# Side-chain swaps in a minibinder for a rhodanese-like protein

The target is a bacterial rhodanese-like domain-containing protein.

Target sequence: MAETISRQELQEAISAGDVIVVETLRAEHFQQGHLPGAIHIQYEAIADRAGELLPDKDAQIVTYCSNTACRNCEIAANQLAAMGYTNVRKYAEGKQDWEEAGLPLEVPAAVKEATR

Starting binder sequence: SKAEMYRMLRRMQYYLNSYDDQIVSLVKKAKKSGSKELKIYQRIYRIIQILKAIVRFKLRLLN

Predicted complex (target, then binder):
């Protein structure tokens, strides 16, 4: 079972620039809004893309998805650990918890231009 | 209140997104294995897309 990170600890890590935050949902959901600075890797694509996108296996990495009903972040974290990533945790409460706490979500630049 | 309705609709949207990811995986697996449950999963997928569209529409009405 992947180790968890709290919302408060994740906020601190993001603020310090000390974490790579990975959204594990499909692109449609990422484009609707994601955690600050998050990159997008669908959980099914971790095995294929992690070597390119996450070259530092000792980096602090946090996976997340929609809410506690979503297991994508657990699956992604377990896959990364199996690939030799040494510092992976999941933010299990996900995007729903972040928004309900009043914290901002980022929208990708291409989507911002289209929605104006 | 509008704020309470907005929060409820966003919560519904987050759950629908979670179920959407699950059903997409089930459809892919059923296609690969030739499962007789493929048609049921495809029907569930279509229902989830309809519900997502309804929630999105209602959220726009609140803005």
């Amino acid at each position: 079972m992947a180790e968890t990170i709290s919302r408060q600890e994740l906020q601190e890590a993001i603020s310090a620039g000390d974490v790579i935050v990975v959204e594990t949902l499909r692109a449609e959901h990422f484009q609707q809004g994601h955690l600050p600075g998050a990159i997008h890797i669908q959980y099914e694509a971790i095995a294929d893309r992690a070597g390119e996108l996450l070259p530092d296996k000792d980096a602090q990495i946090v996976t997340y998805c929609s809410n506690t009903a979503c297991r994508n972040c657990e699956i992604a974290a377990n896959q990364l650990a199996a690939m030799g990533y040494t510092n992976v945790r999941k933010y299990a409460e996900g995007k729903q918890d972040w928004e309900e706490a009043g914290l901002p979500l980022e929208v990708p630049a291409a989507v911002k231009e289209a929605t104006r | 209140s509008k704020a309470e309705m907005y929060r409820m609709l966003r919560r519904m949207q987050y759950y629908l997104n979670s179920y959407d990811d699950q059903i997409v995986s089930l459809v892919k697996k059923a296609k690969k294995s030739g499962s007789k449950e493929l048609k049921i999963y495809q029907r569930i997928y279509r229902i989830i897309q309809i519900l997502k569209a309804i929630v999105r529409f209602k959220l726009r009405l609140l803005n």

Every structure here is predicted, and every verdict on binding is computed from the modelled interface rather than measured.

## Lysines facing target E44 and E28

What happens when the binder swaps K to L at position 28, on its first helix?

Prediction: The design ranks about level with the starting sequence, which remains the baseline. Binder K28 forms a salt bridge with target E44, whereas leucine finds no lasting partner. The bridge from binder R56 to target E28 also disappears, so neither seems essential.

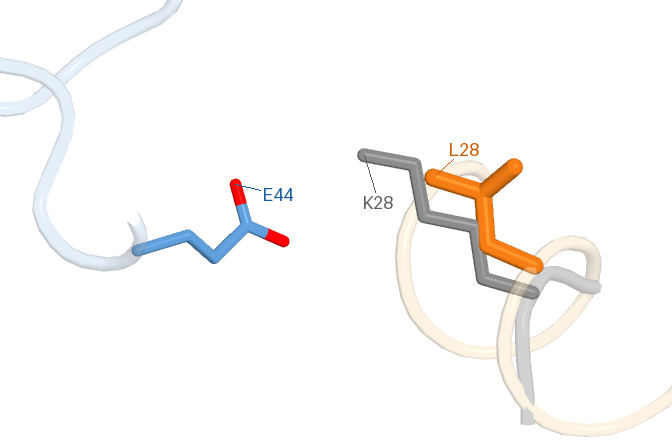
K to L at position 28 near target E44, with the old side chain gray, the new one orange and the target's residues blue. In every panel, a dashed line is a polar contact in that particular model; a bond that most other predictions lack is treated as absent in the text.

How does K to Y at position 52, on the binder's second helix, compare?

Prediction: Predicted binding is essentially unchanged, and the baseline stays. Binder K52 pairs with target E28 but also sits near the positive target R26. Tyrosine keeps no regular contact with the target, so losing an attraction and a repulsion together may roughly cancel.

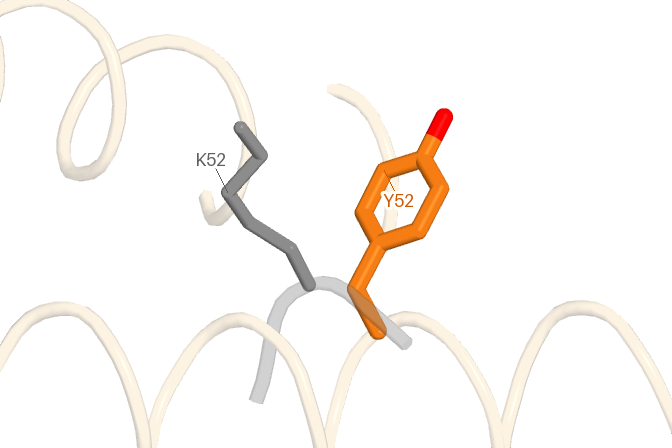
K to Y at position 52, with the old binder laid onto the new pose and no target residue near enough to draw.

## Around target H29 and E99

What does D to I at position 21, on the first helix, do?

Prediction: This design ranks worse and is set aside. Binder D21 rests against target L25 and hydrogen-bonds to target H29 and N72. With isoleucine, the binder cannot be placed reliably, plausibly because a hydrocarbon side chain cannot make those bonds.

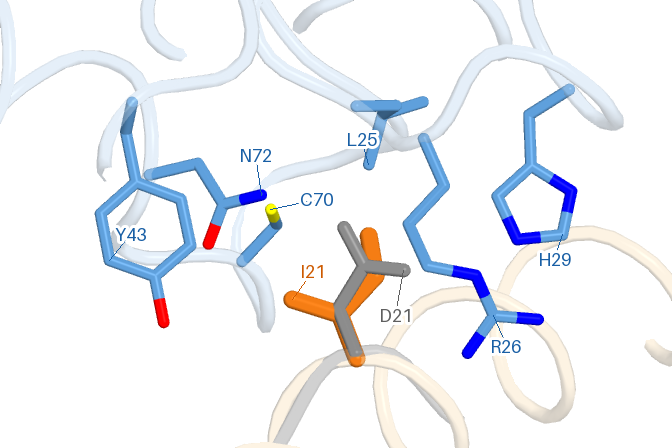
D to I at position 21, laid onto the earlier design's pose among target L25, R26, H29 and N72.

What follows from pairing R to H at position 10 with Y to W at position 14?

Prediction: The pair scores below the baseline. Before the swaps, binder R10 bridges to target E99, while binder Y14 lies against target K95, Q96 and E99 and hydrogen-bonds to E99. Afterwards, no dependable binding mode emerges. Histidine is mostly neutral and tryptophan lacks the hydroxyl, so either could be responsible.

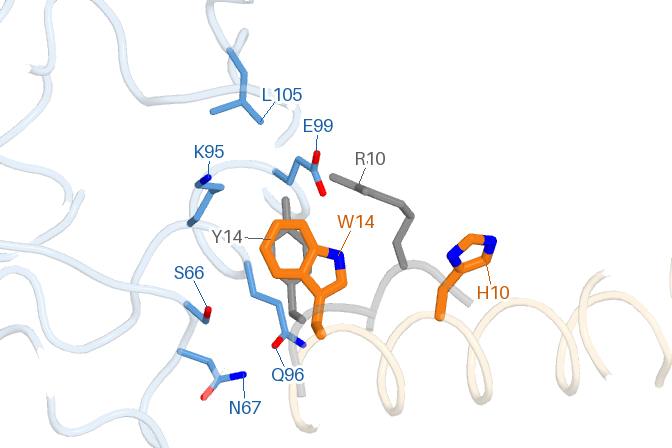
R to H at position 10 and Y to W at position 14, with target S66, K95, Q96 and E99.

Does K to R at position 52 make a difference?

Prediction: The ranking hardly moves, so lysine stays. Arginine preserves both the salt bridge to target E28 and the like-charge approach to target R26. Hydrogen bonds from binder N17 and D21 to target H29 drop out at no evident cost.

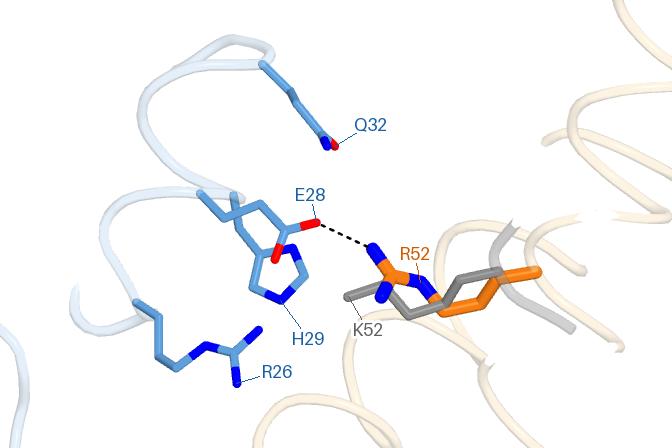
K to R at position 52, beside target R26, E28, H29 and Q32.

How does the binder fare with Y to T at position 14 and K to Y at position 28?

Prediction: Predicted binding is weaker, and the binder's placement becomes uncertain. Threonine is much smaller than the ring that covers target K95, Q96 and E99, and tyrosine cannot form a salt bridge with target E44. Since that bridge was dispensable earlier, position 14 is the likelier cause, though this design does not isolate it.

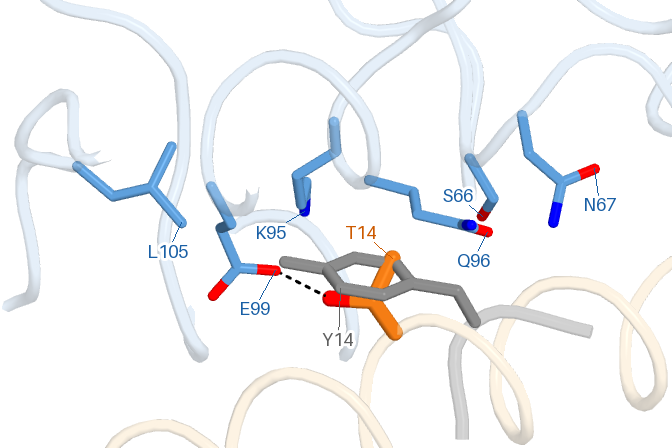
Y to T at position 14, shown with target S66, K95, Q96 and E99.

What about Y to S at position 14 together with D to Y at position 20?

Prediction: The design ranks worse, with no trustworthy model of the complex. It gives up the ring of binder Y14 along with binder D20, which makes a salt bridge to target R26 and a hydrogen bond to target H29. Either loss could matter.

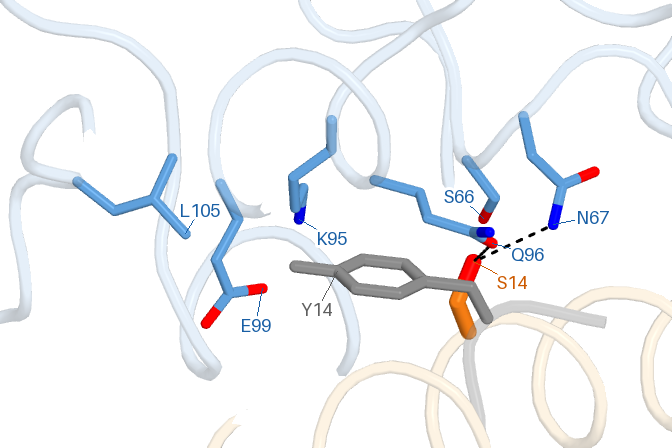
Y to S at position 14, facing target S66, K95, Q96 and E99.

Where does D to W at position 21 rank?

Prediction: It falls below the baseline, and the binder finds no settled position. The large indole probably suits the polar site at target H29 and N72 less well than the carboxylate it replaces.

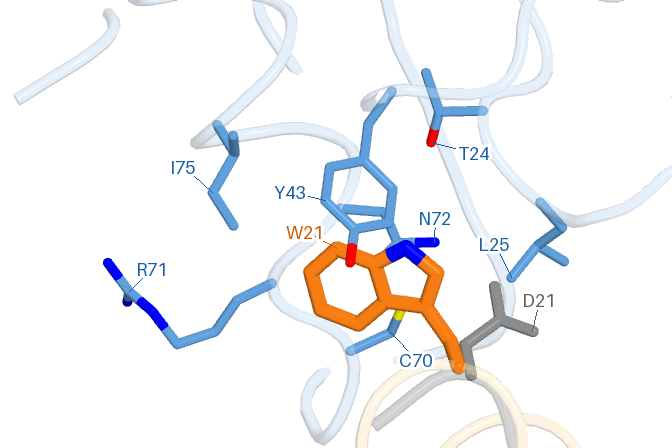
D to W at position 21, overlaid on the earlier design's pose near target L25, Y43, C70 and N72.

## The target's acidic patches

What is the effect of R to Y at position 11, on the first helix?

Prediction: Weaker binding is predicted. Binder R11 forms a salt bridge with target E100, which neutral tyrosine cannot reproduce. The new complex is too uncertain to inspect, so lost charge pairing is only a likely explanation.

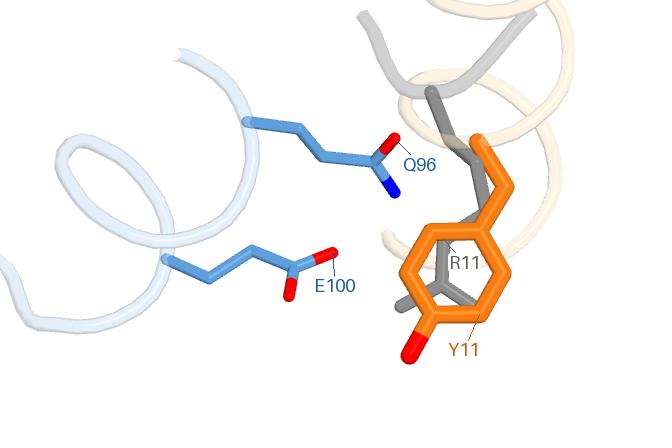
R to Y at position 11, next to target Q96 and E100.

And if the binder takes R to E at position 10?

Prediction: The design scores below the baseline and yields no reliable pose. The swap puts a negative side chain where arginine pairs with target E99, presumably turning attraction into repulsion.

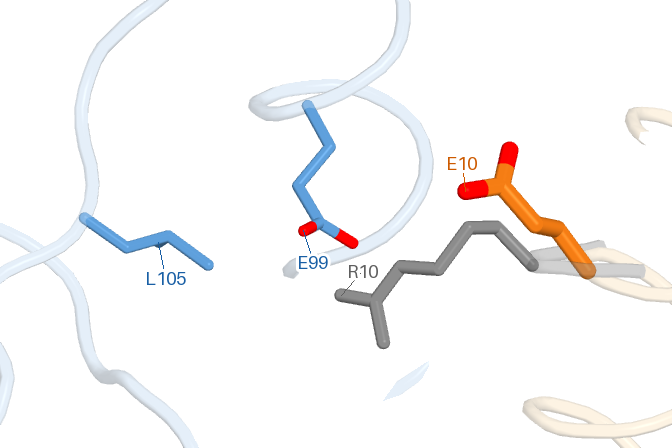
R to E at position 10, with target E99 and L105.

How does S to K at position 25, farther along the first helix, turn out?

Prediction: It ranks worse. Binder S25 only grazes target Y43 and E44, and with lysine the binding mode is unresolved. A positive charge near E44 looks attractive, but there may be too little room for a long side chain.

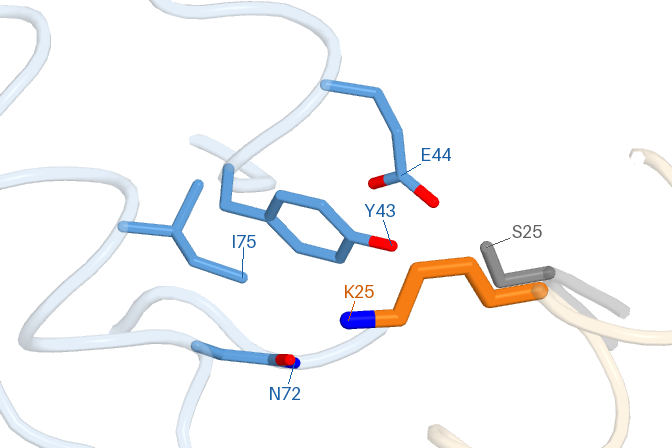
S to K at position 25, near target Y43, E44, N72 and I75.

What comes of R to M at position 7, early in the first helix?

Prediction: The design scores on a par with the baseline, which is still the starting sequence. Binder R7 has no consistent partner, while methionine lies against target E99 and E100. Added contact at this edge brings no clear advantage.

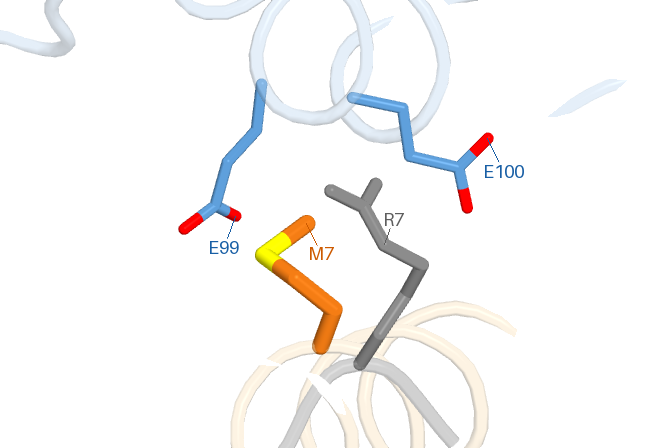
R to M at position 7, alongside target E99 and E100.

## The target loops at S66 and R26, and their surroundings

What does the swap S to D at position 18, on the first helix, bring?

Prediction: Predicted binding weakens. Binder S18 hydrogen-bonds to target S66 and N67 and nestles against target A69 and C70. Aspartate leaves the binder without a credible placement, perhaps because this snug loop accommodates a small hydroxyl more readily than a larger, charged group.

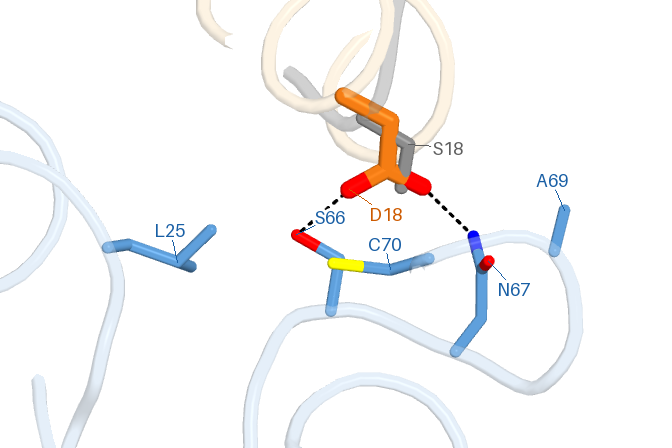
S to D at position 18, among target S66, N67, A69 and C70.

How does N to M at position 17, the neighbouring binder residue, compare with the baseline?

Prediction: This design ranks far better and becomes the baseline. Binder N17 touches and hydrogen-bonds to target H29, whereas methionine packs against both H29 and target S66. Its flexible, nonpolar chain probably fills the space between them better. The gain comes despite losing salt bridges from binder D20 to target R26 and from binder K28 to target E44, as well as a backbone hydrogen bond between binder Y14 and target S66.

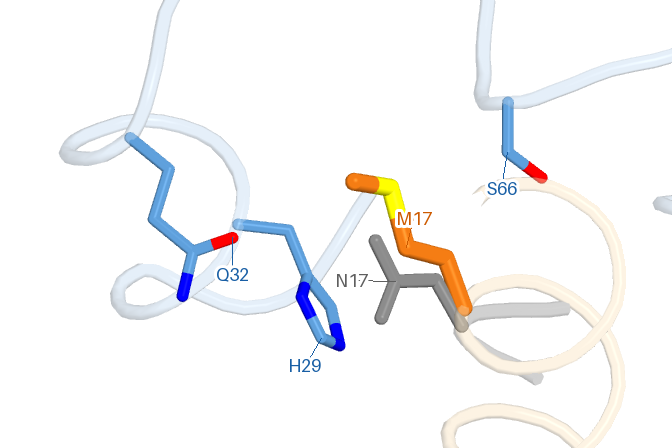
N to M at position 17, with target H29, Q32 and S66.

With binder M17 in place, what does D to Y at position 21 do?

Prediction: The design scores far below the baseline. Tyrosine keeps the hydrogen bond to the backbone of target R26 and adds packing with target Y43 and N72, but loses the hydrogen bond to N72. Nearby, binder D20 loses its bond to target H29, and binder V24 leaves target R26. The ring seems to disturb a polar network that extra packing cannot replace.

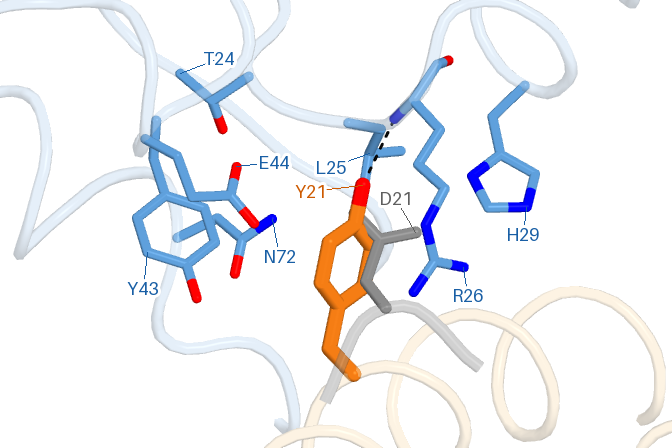
D to Y at position 21, surrounded by target L25, R26, H29, Y43 and N72.

What results from Y to T at position 15 combined with M to D at position 17?

Prediction: Binding is predicted to be weaker, and neither swap is kept. At position 15, packing against target N67 and A69 gives way to a hydrogen bond with N67. Binder D17 still touches target H29 but no longer reaches target S66, and binder S18 loses its hydrogen bonds to that loop. A looser fit there may explain the result, though the swaps cannot be judged separately.

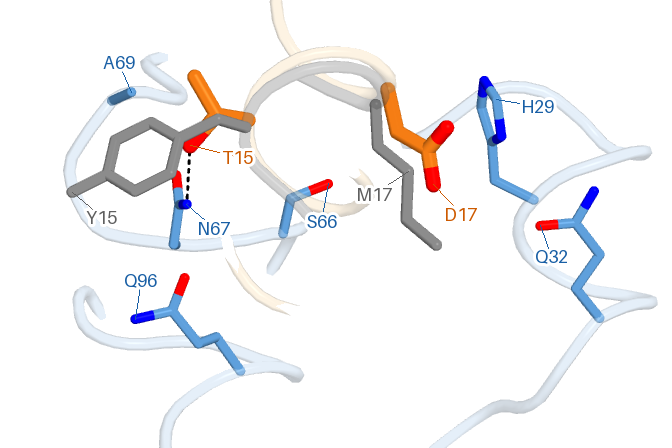
Y to T at position 15 and M to D at position 17, with target H29, S66, N67 and A69.

How does the ranking respond to D to E at position 21?

Prediction: The design scores above the baseline and replaces it. Glutamate retains the hydrogen bonds to target N72 and the R26 backbone, while adding a salt bridge with target R26 and both packing and a hydrogen bond with target H29. The bridges from binder D20 to target R26 and binder K28 to target E44 return. An extra methylene apparently carries the same charge within better reach of its partners.

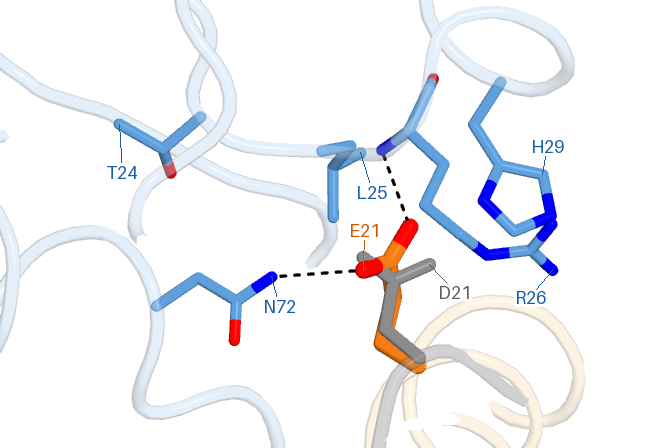
D to E at position 21, among target L25, R26, H29 and N72.

## Across the interface, from target E99 to Y43

What happens with R to K at position 10 and I to R at position 40?

Prediction: Predicted binding is stronger, and both swaps join the baseline. Lysine keeps the salt bridge to target E99, while position 40, on the second helix, makes no sustained target contact before or after. The contacts do not explain the gain, and neither swap can be credited alone.

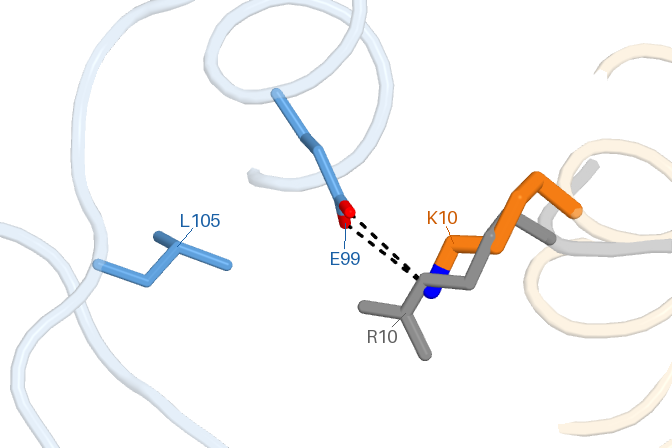
R to K at position 10, beside target E99 and L105.

Where does a design with M to W at position 17 and S to L at position 25 stand?

Prediction: It ranks worse, so the baseline holds. Binder M17 by now contacts target L25, H29 and S66; tryptophan keeps H29 and S66 but trades L25 for target Q32 and K95. Binder S25 hydrogen-bonds to target Y43, which leucine merely brushes, and binder E21 also loses its packing against target H29. Excess bulk or the missing hydroxyl could be the cause.

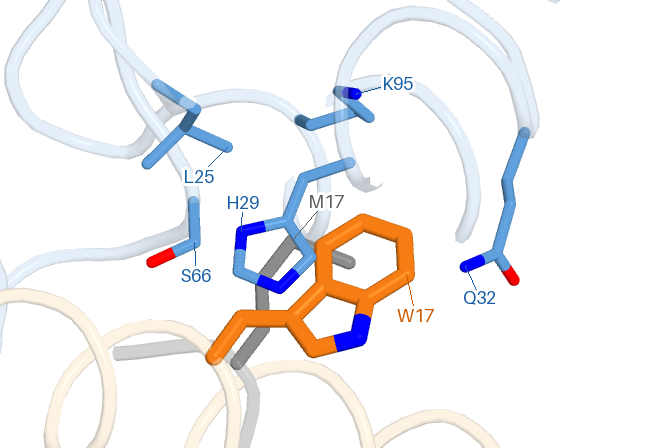
M to W at position 17, with target L25, H29, Q32, S66 and K95.

## The whole interface

The best design ranks far better than the start. It carries R to K at position 10, N to M at position 17, D to E at position 21 and I to R at position 40, and its interface is predicted with confidence.

Final binder sequence: SKAEMYRMLKRMQYYLMSYDEQIVSLVKKAKKSGSKELKRYQRIYRIIQILKAIVRFKLRLLN

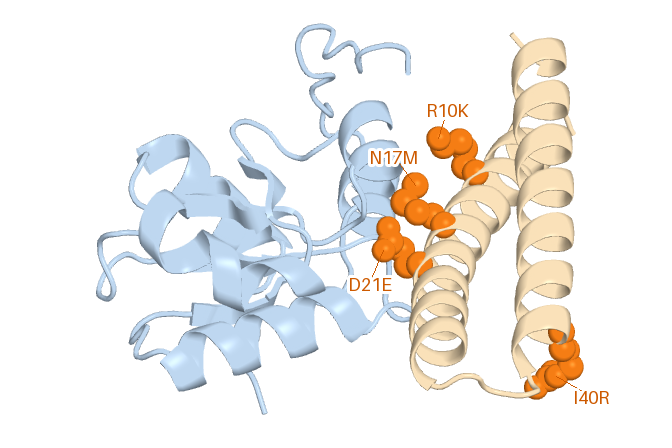
The whole final complex, with the target pale blue, the binder pale orange and the side chains that differ from the start as orange spheres.

The predictions favor an interface carried by the binder's first helix, with the clearest evidence at positions 17 and 21. Position 17 does best with a flexible, nonpolar methionine against target L25, H29 and S66. Position 21 calls for a carboxylate, preferably glutamate, reaching target R26, H29 and N72. Isoleucine, tryptophan and tyrosine there all weaken predicted binding.

Around that core, the predictions favor positive side chains at binder positions 10 and 11, near target E99 and E100, and small serines at positions 18 and 25, facing the target's S66 loop and Y43. Keeping binder Y14 against target K95, Q96 and E99 also looks preferable, although it is only ever replaced alongside another swap. Binder positions 7, 28 and 52 tolerate the swaps tried.

The predictions argue against acidic residues at binder positions 10 and 18, and against adding bulk where a small or polar side chain already makes hydrogen bonds. On this target, they favor matching each site's size and chemistry over simply touching more residues.